# Fitting a nanobody to a basic patch on an anthrax protein

How does a binder grip a surface lined with flexible, positively charged side chains? At this site, loops rich in lysine and arginine surrounded a tyrosine, a tryptophan and an isoleucine. A partner had to cover that nonpolar patch while accommodating charges that are comfortable in water.

The target was the uncharacterized Bacillus anthracis protein pXO2-72/BXB0098/GBAA_pXO2_0098: MLFMLDEIMTPREACDRWGITQEALRMKLKRGKDSELVDKLIREGKLKYYRPIEKKRGEWILTVEAMKILFPKSNRSFIIK

The starting nanobody was: QVQLVESGGGMVQPGGSLRLSCAASGFPFITYDMSWVRRAPGKGPEWVSTIKWEDDSTSYADSVKGRFTISRDNAKNTLYLQMNSLKPEDTALYYCARIRDRNGKDVHDHWGQGTQVTVSS

The two are predicted to dock like this:
């Protein structure tokens, strides 16, 4: 499966495009209600967590497809020109 | 399928050391908080230590603070417990456990078969 760069996002870009806060994204991805869904997205290569060797906080790398599945009713479907 | 396999237990004298390992498979280990829990003979489960997935921040039961160190190696999908200055009271079956949030509380939703630690007096 190939992803083009504009289908891959940092958390900041994903939040901007879906009209959500970084806290809302963090709460969705943490291990709770949606854990099985998040696990599936990681297994399918649609979501990834990268952690630096130095044990600092890592960062999620997200696809447009993962965000559509995680936030299917987000109102950011209309884009301001 | 989720699997957690503990190892490294054994018999040691008081004051000795052991290092426990827990091999994890079947889930994205790097994004889960993990704990060690122990069960001494005739007692219920006792939480020992937790390591958080995001920043490796750690917490310990008062009974083991300063003696035990939890760590993880995300490249090897392995959780560790370094146990120093062991006491007879540390004798127990030690489990590694995966943590999940249920209704705002941390719950251990999977654990292995455990590894026996025996500290002879």
């Amino acid at each position: 499966m190939l992803f083009m760069l504009d289908e891959i996002m940092t958390p900041r870009e994903a939040c901007d495009r879906w009209g959500i806060t970084q806290e809302a994204l963090r709460m969705k991805l943490k291990r709770g209600k949606d854990s099985e869904l998040v696990d599936k997205l990681i297994r399918e290569g649609k979501l990834k967590y990268y952690r630096p060797i130095e044990k600092k906080r890592g960062e999620w790398i997200l696809t447009v497809e993962a965000m559509k599945i995680l936030f299917p009713k987000s109102n950011r479907s209309f884009i301001i020109k | 399928q989720v699997q957690l396999v503990e190892s490294g237990g054994g018999m040691v004298q008081p004051g000795g050391s052991l290092r426990l390992s827990c091999a994890a498979s079947g889930f994205p280990f790097i994004t889960y908080d993990m704990s060690w829990v122990r069960r001494a003979p005739g007692k219920g489960p006792e939480w020992v230590s937790t390591i958080k997935w995001e920043d490796d921040s750690t917490s310990y039961a008062d009974s083991v603070k300063g003696r035990f160190t939890i760590s993880r190696d995300n490249a090897k999908n392995t959780l560790y417990l370094q146990m120093n200055s062991l006491k007879p009271e540390d004798t127990a079956l030690y489990y590694c456990a995966r943590i999940r949030d249920r209704n705002g509380k941390d719950v251990h939703d999977h654990w292995g078969q455990g590894t026996q630690v025996t500290v002879s007096s």

All structures and binding effects described here were computed, and none was measured. Numbering runs sequentially along each chain, without an antibody scheme. Mutations were always in the binder, and each variant was compared with its parent, the best design up to that point.

## 1. T31→V

Binder T31, in CDR1, hydrogen-bonded to target R31 and rested against target Y49 and W60. With valine, the modelled interaction was essentially unchanged. The aromatic packing survived and the hydrogen bonding disappeared, perhaps offset by a new salt bridge from binder D33 to target R31. The parent stayed.

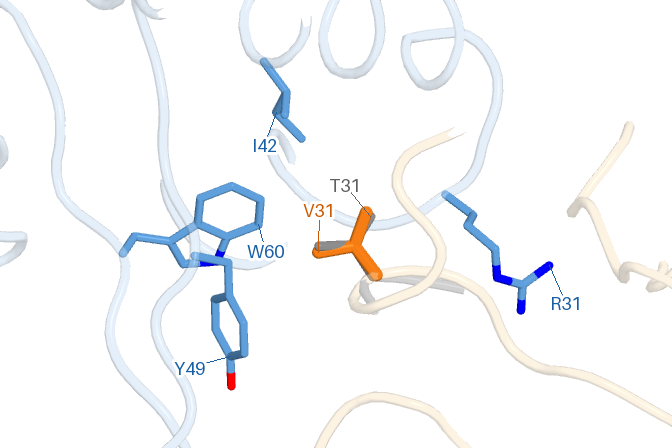
T31→V, with the old side chain gray, the new one orange, and target R31, I42, Y49 and W60 blue. Only one of the repeated predictions is pictured each time, with dashes for its possible hydrogen bonds; some don't hold up in repeat predictions, and the text doesn't count them.

## 2. W53→F

In CDR2, W53 lay against target Y49 and W60 and made a backbone hydrogen bond to target R51. Phenylalanine made the modelled interaction far stronger, and this variant became the parent. F53 kept those contacts, while binder T31 reached target I42 and binder E54 engaged target Y49. The smaller ring probably let its neighbors settle closer.

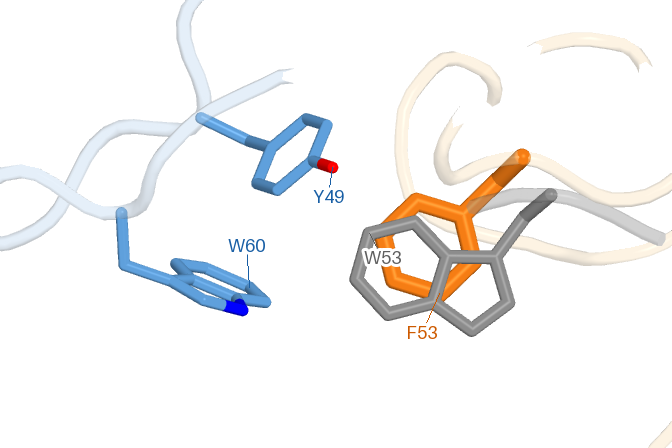
W53→F beside target Y49 and W60.

## 3. T31→V and S57→K

Binder T31 now touched target R31, I42, Y49 and W60, whereas S57, in CDR2, had no lasting partner. The pair was expected to reduce affinity. V31 kept its packing and backbone bond but lost the side-chain bond to target R31, and K57 found no partner. This variant alone could not separate their effects.

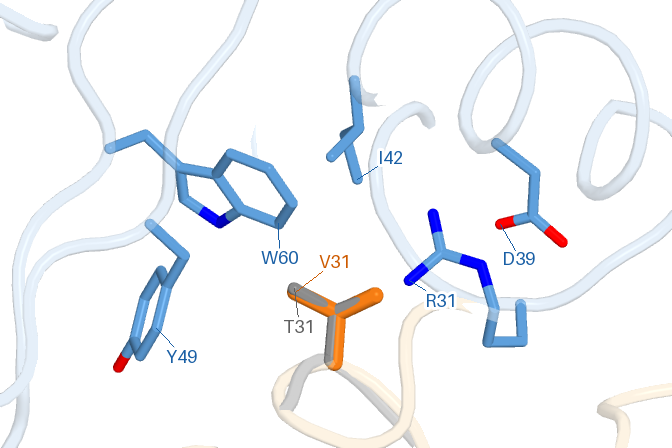
T31→V among target R31, D39, I42, Y49 and W60.

## 4. T31→V

Here valine came alone, removing the hydroxyl that bonded to target R31. The modelled interaction got weaker. V31 packed against target R31, I42, Y49 and W60, but binder Y32 lost its hydrogen bond to R31, and CDR3 lost salt bridges to target E36 and K30. In this parent, threonine seemed to support a wider polar network.

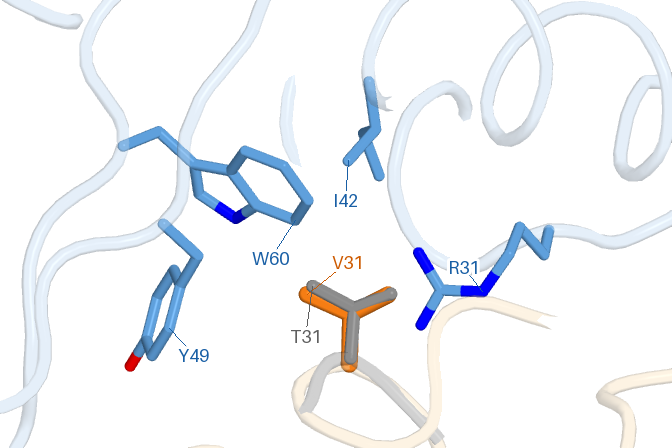
T31→V with target R31, I42, Y49 and W60.

## 5. S57→K

The other half of that pair put a positive charge where serine had made no steady contact. By the model, this variant was slightly less likely to bind. K57 remained unengaged, and binder D101 lost its salt bridge to target K30. Extra positive charge may have suited this basic site poorly, though no direct repulsion appeared.

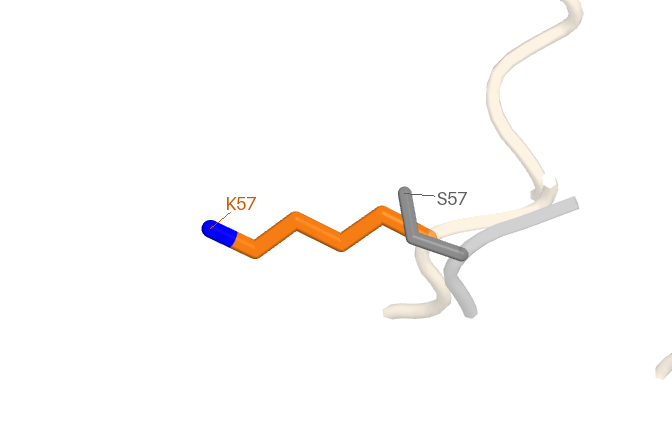
S57→K, with no target residue near enough to draw.

## 6. T31→V and I99→V

Binder T31, bonded to target R31 over the nonpolar patch, now changed together with I99, a CDR3 residue that only grazed R31. The combination was expected to enhance affinity slightly, and both mutations were carried forward. Binder F53 gained packing against target R31, and binder R100 bonded to target S35. Since T31→V alone had hurt this parent, shortening residue 99 apparently helped accommodate it, although V99 itself still scarcely reached the target.

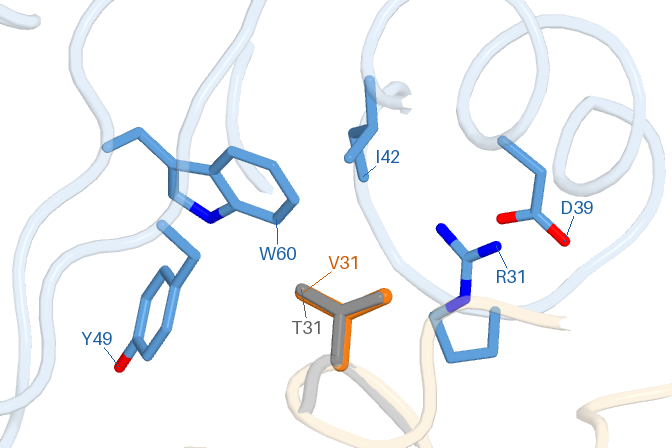
T31→V near target R31, D39, I42, Y49 and W60.

## 7. V107→K

V107, in CDR3, had no persistent contact with the target. Lysine left predicted affinity about where it was, and was not kept. It also stayed off the target, which probably explained the tolerance.

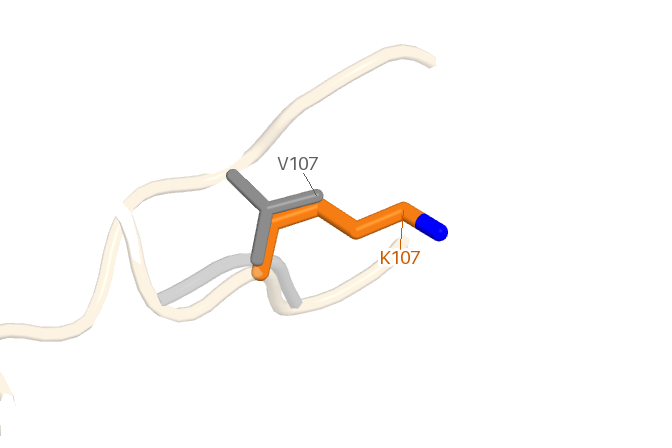
V107→K, with no target residue within drawing distance.

## 8. F53→L and D101→Y

Binder F53 sat against target R31, Y49 and W60. Binder D101, in CDR3, formed a salt bridge with target K30 and paired its backbone with that of R31. Replacing both made binding far less likely, by the model. No reliable bound arrangement emerged, so neither new contacts nor individual blame could be assigned.

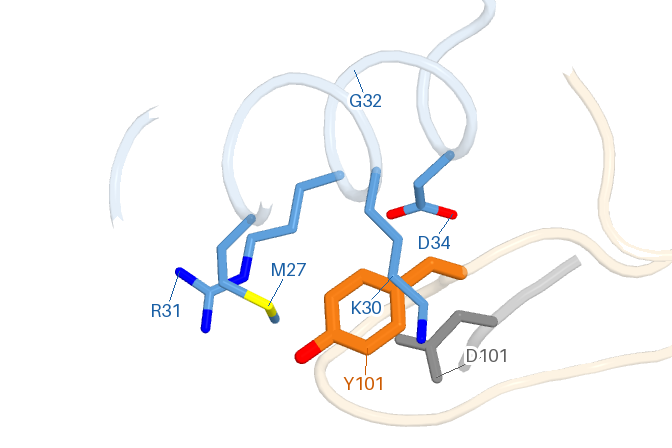
D101→Y with target M27, K30, R31, G32 and D34.

## 9. R100→K

R100, in CDR3, hydrogen-bonded to target S35 and the backbone of target G32. The modelled interaction got slightly stronger with lysine, which joined the parent. K100 kept the S35 bond and lay along target R31 and G32, suggesting that its slimmer tip fitted this loop a little better.

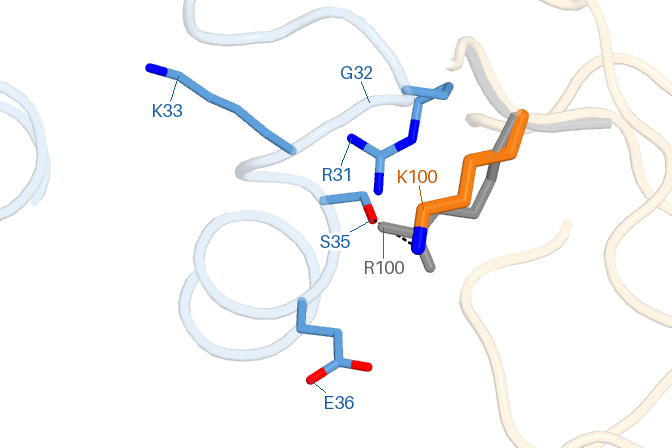
R100→K alongside target R31, G32, S35 and E36.

## 10. H108→Y

H108 was another CDR3 residue without a stable target partner. Tyrosine was expected to reduce affinity greatly. Y108 made no steady contact either, but binder K100 lost its hold on target G32 and S35 while new polar contacts formed elsewhere. An indirect change in loop shape was a plausible cause.

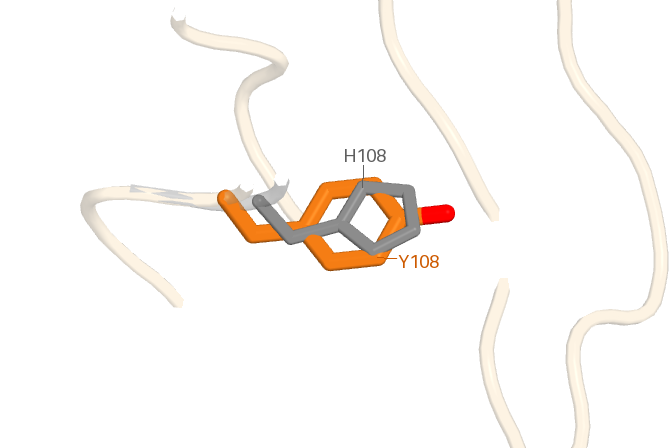
H108→Y, with no target residue close enough to show.

## 11. I30→Q

In CDR1, I30 leaned on target R51. Glutamine made no appreciable difference to predicted binding, and the parent was retained. Q30 merely brushed target I42, so the R51 packing appeared dispensable.

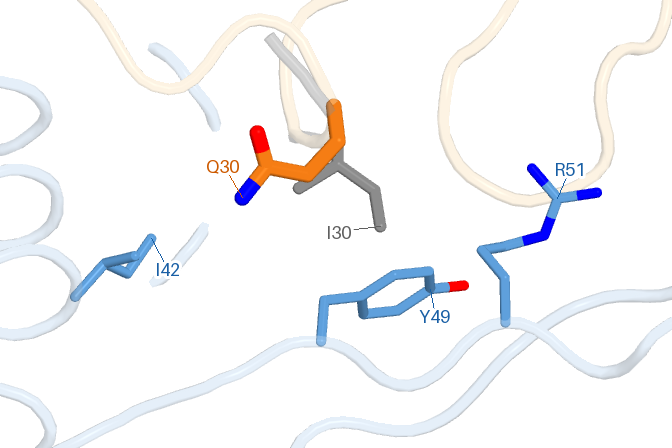
I30→Q near target I42, Y49 and R51.

## 12. V31→Y and D55→I

Binder V31 nestled among target I42, Y49 and W60, while D55, in CDR2, touched target R57. The modelled interaction became far weaker. Y31 added contacts with target K48 and the Y49 backbone, and I55 reached target K56, but binder P28, I30 and F53 each lost packing. Tyrosine may have wedged the surfaces apart, though losing an acid could also have mattered.

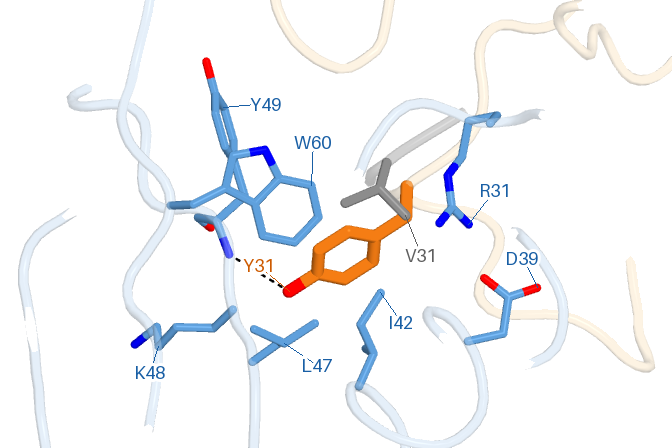
V31→Y among target R31, I42, K48, Y49 and W60.

## 13. D101→S

Binder D101 packed against target K30, paired with its charge, and bonded backbone to backbone with target R31. Serine left the design far less likely to bind, by the model. S101 gave up all of these and simply touched R31. The small side chain probably failed to hold CDR3 in register.

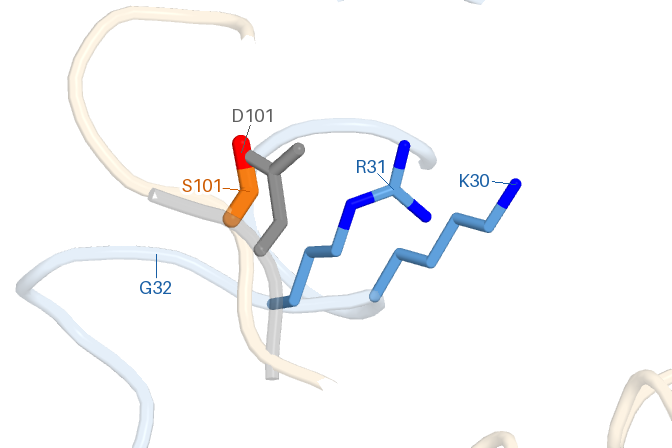
D101→S beside target K30, R31 and G32.

## 14. I30→W and D55→E

Binder I30 and D55 rested on target R51 and R57, respectively. Enlarging both was expected to reduce affinity. E55 gained a salt bridge to R57, but W30 only skimmed target I42 and Y49, and binder D56 came close to the like-charged target E54. Poor packing or repulsion could have outweighed the new bridge.

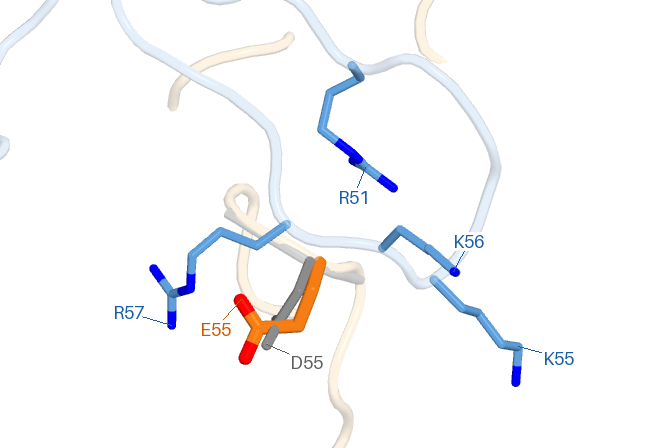
D55→E with target R51, K55, K56 and R57.

## 15. E54→W and K100→L

Binder E54 made backbone hydrogen bonds with target Y49, R51 and G58, and binder K100 bonded to target S35. With both charges replaced, the modelled interaction weakened. W54 packed against target Y49, R57 and W60 but lost the R51 bond, and binder F53 lost contact with W60. Leucine could not bond to S35. Either mutation might have been responsible.

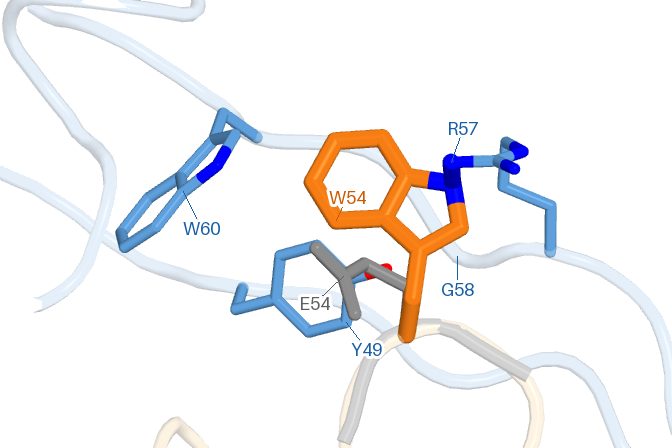
E54→W against target Y49, R57, G58 and W60.

## 16. D101→W

The aspartate that engaged target K30 and R31 now became a large aromatic residue. Predicted affinity held roughly level, and the parent stayed. W101 lost the salt bridge yet preserved the K30 packing and the backbone bond to R31. Serine had lost those too, suggesting that they mattered more than charge.

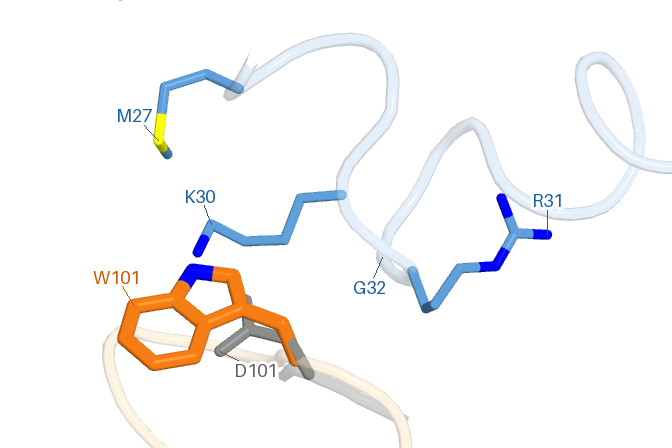
D101→W near target M27, K30, R31 and G32.

## 17. V31→T

Binder V31, seated on target I42, Y49 and W60, reverted to its original threonine. By the model, binding became less likely. The side-chain hydrogen bond to target R31 returned, but binder F53 lost its packing there. The preference at this position apparently depended on the surrounding binder residues.

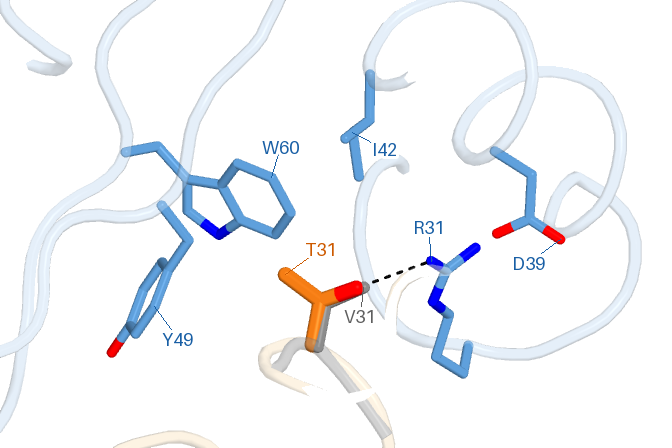
V31→T among target R31, D39, I42, Y49 and W60.

## 18. P28→H

P28, in CDR1, sat against the helical target residues D39 and I42. Histidine weakened the modelled interaction sharply. H28 retained only the D39 contact, and binder Y32 lost its own packing on D39. Proline's compact, rigid ring had probably both fitted the helix and shaped the loop.

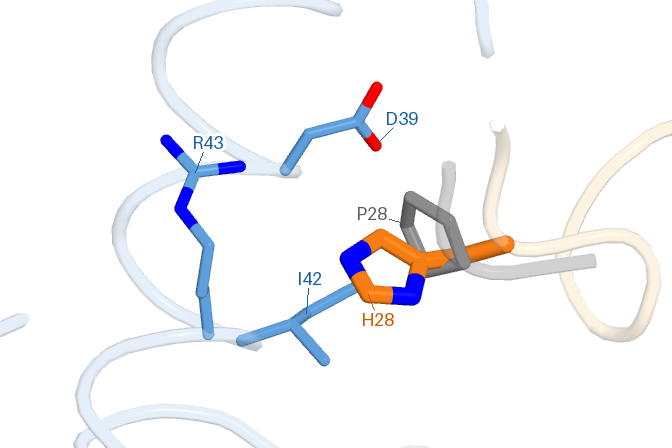
P28→H beside target D39, I42 and R43.

## What this target wants from a binder

The best design was variant 9, carrying T31→V, W53→F, I99→V and R100→K: QVQLVESGGGMVQPGGSLRLSCAASGFPFIVYDMSWVRRAPGKGPEWVSTIKFEDDSTSYADSVKGRFTISRDNAKNTLYLQMNSLKPEDTALYYCARVKDRNGKDVHDHWGQGTQVTVSS

Its modelled interaction was far stronger than that of the starting nanobody, with moderate confidence in the predicted interface.

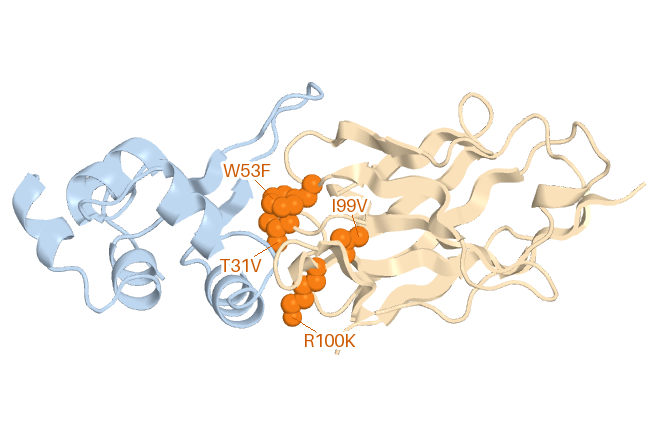
The final complex, with the target pale blue, the binder pale orange and the mutated side chains as orange spheres.

The predictions favored compact packing over target I42, Y49 and W60. That meant proline at binder position 28, phenylalanine over tryptophan at 53, and a small branched residue at 31, where valine was preferred only in designs that also had V99.

Around that core, they favored a polar rim. Binder Y32 bonded to target R31 and D39, binder E54 supplied backbone bonds, binder D56 paired with target R51, and binder K100 reached target S35. Position 101 accepted aspartate or tryptophan, both of which preserved packing on target K30 and the backbone bond to R31.

The predictions disfavored histidine at 28, serine at 101, and tyrosine at 108, even though that position lay off the interface. They also disfavored the paired mutations that put bulky aromatics at 30, 31 or 54, where new contacts came at the expense of existing ones.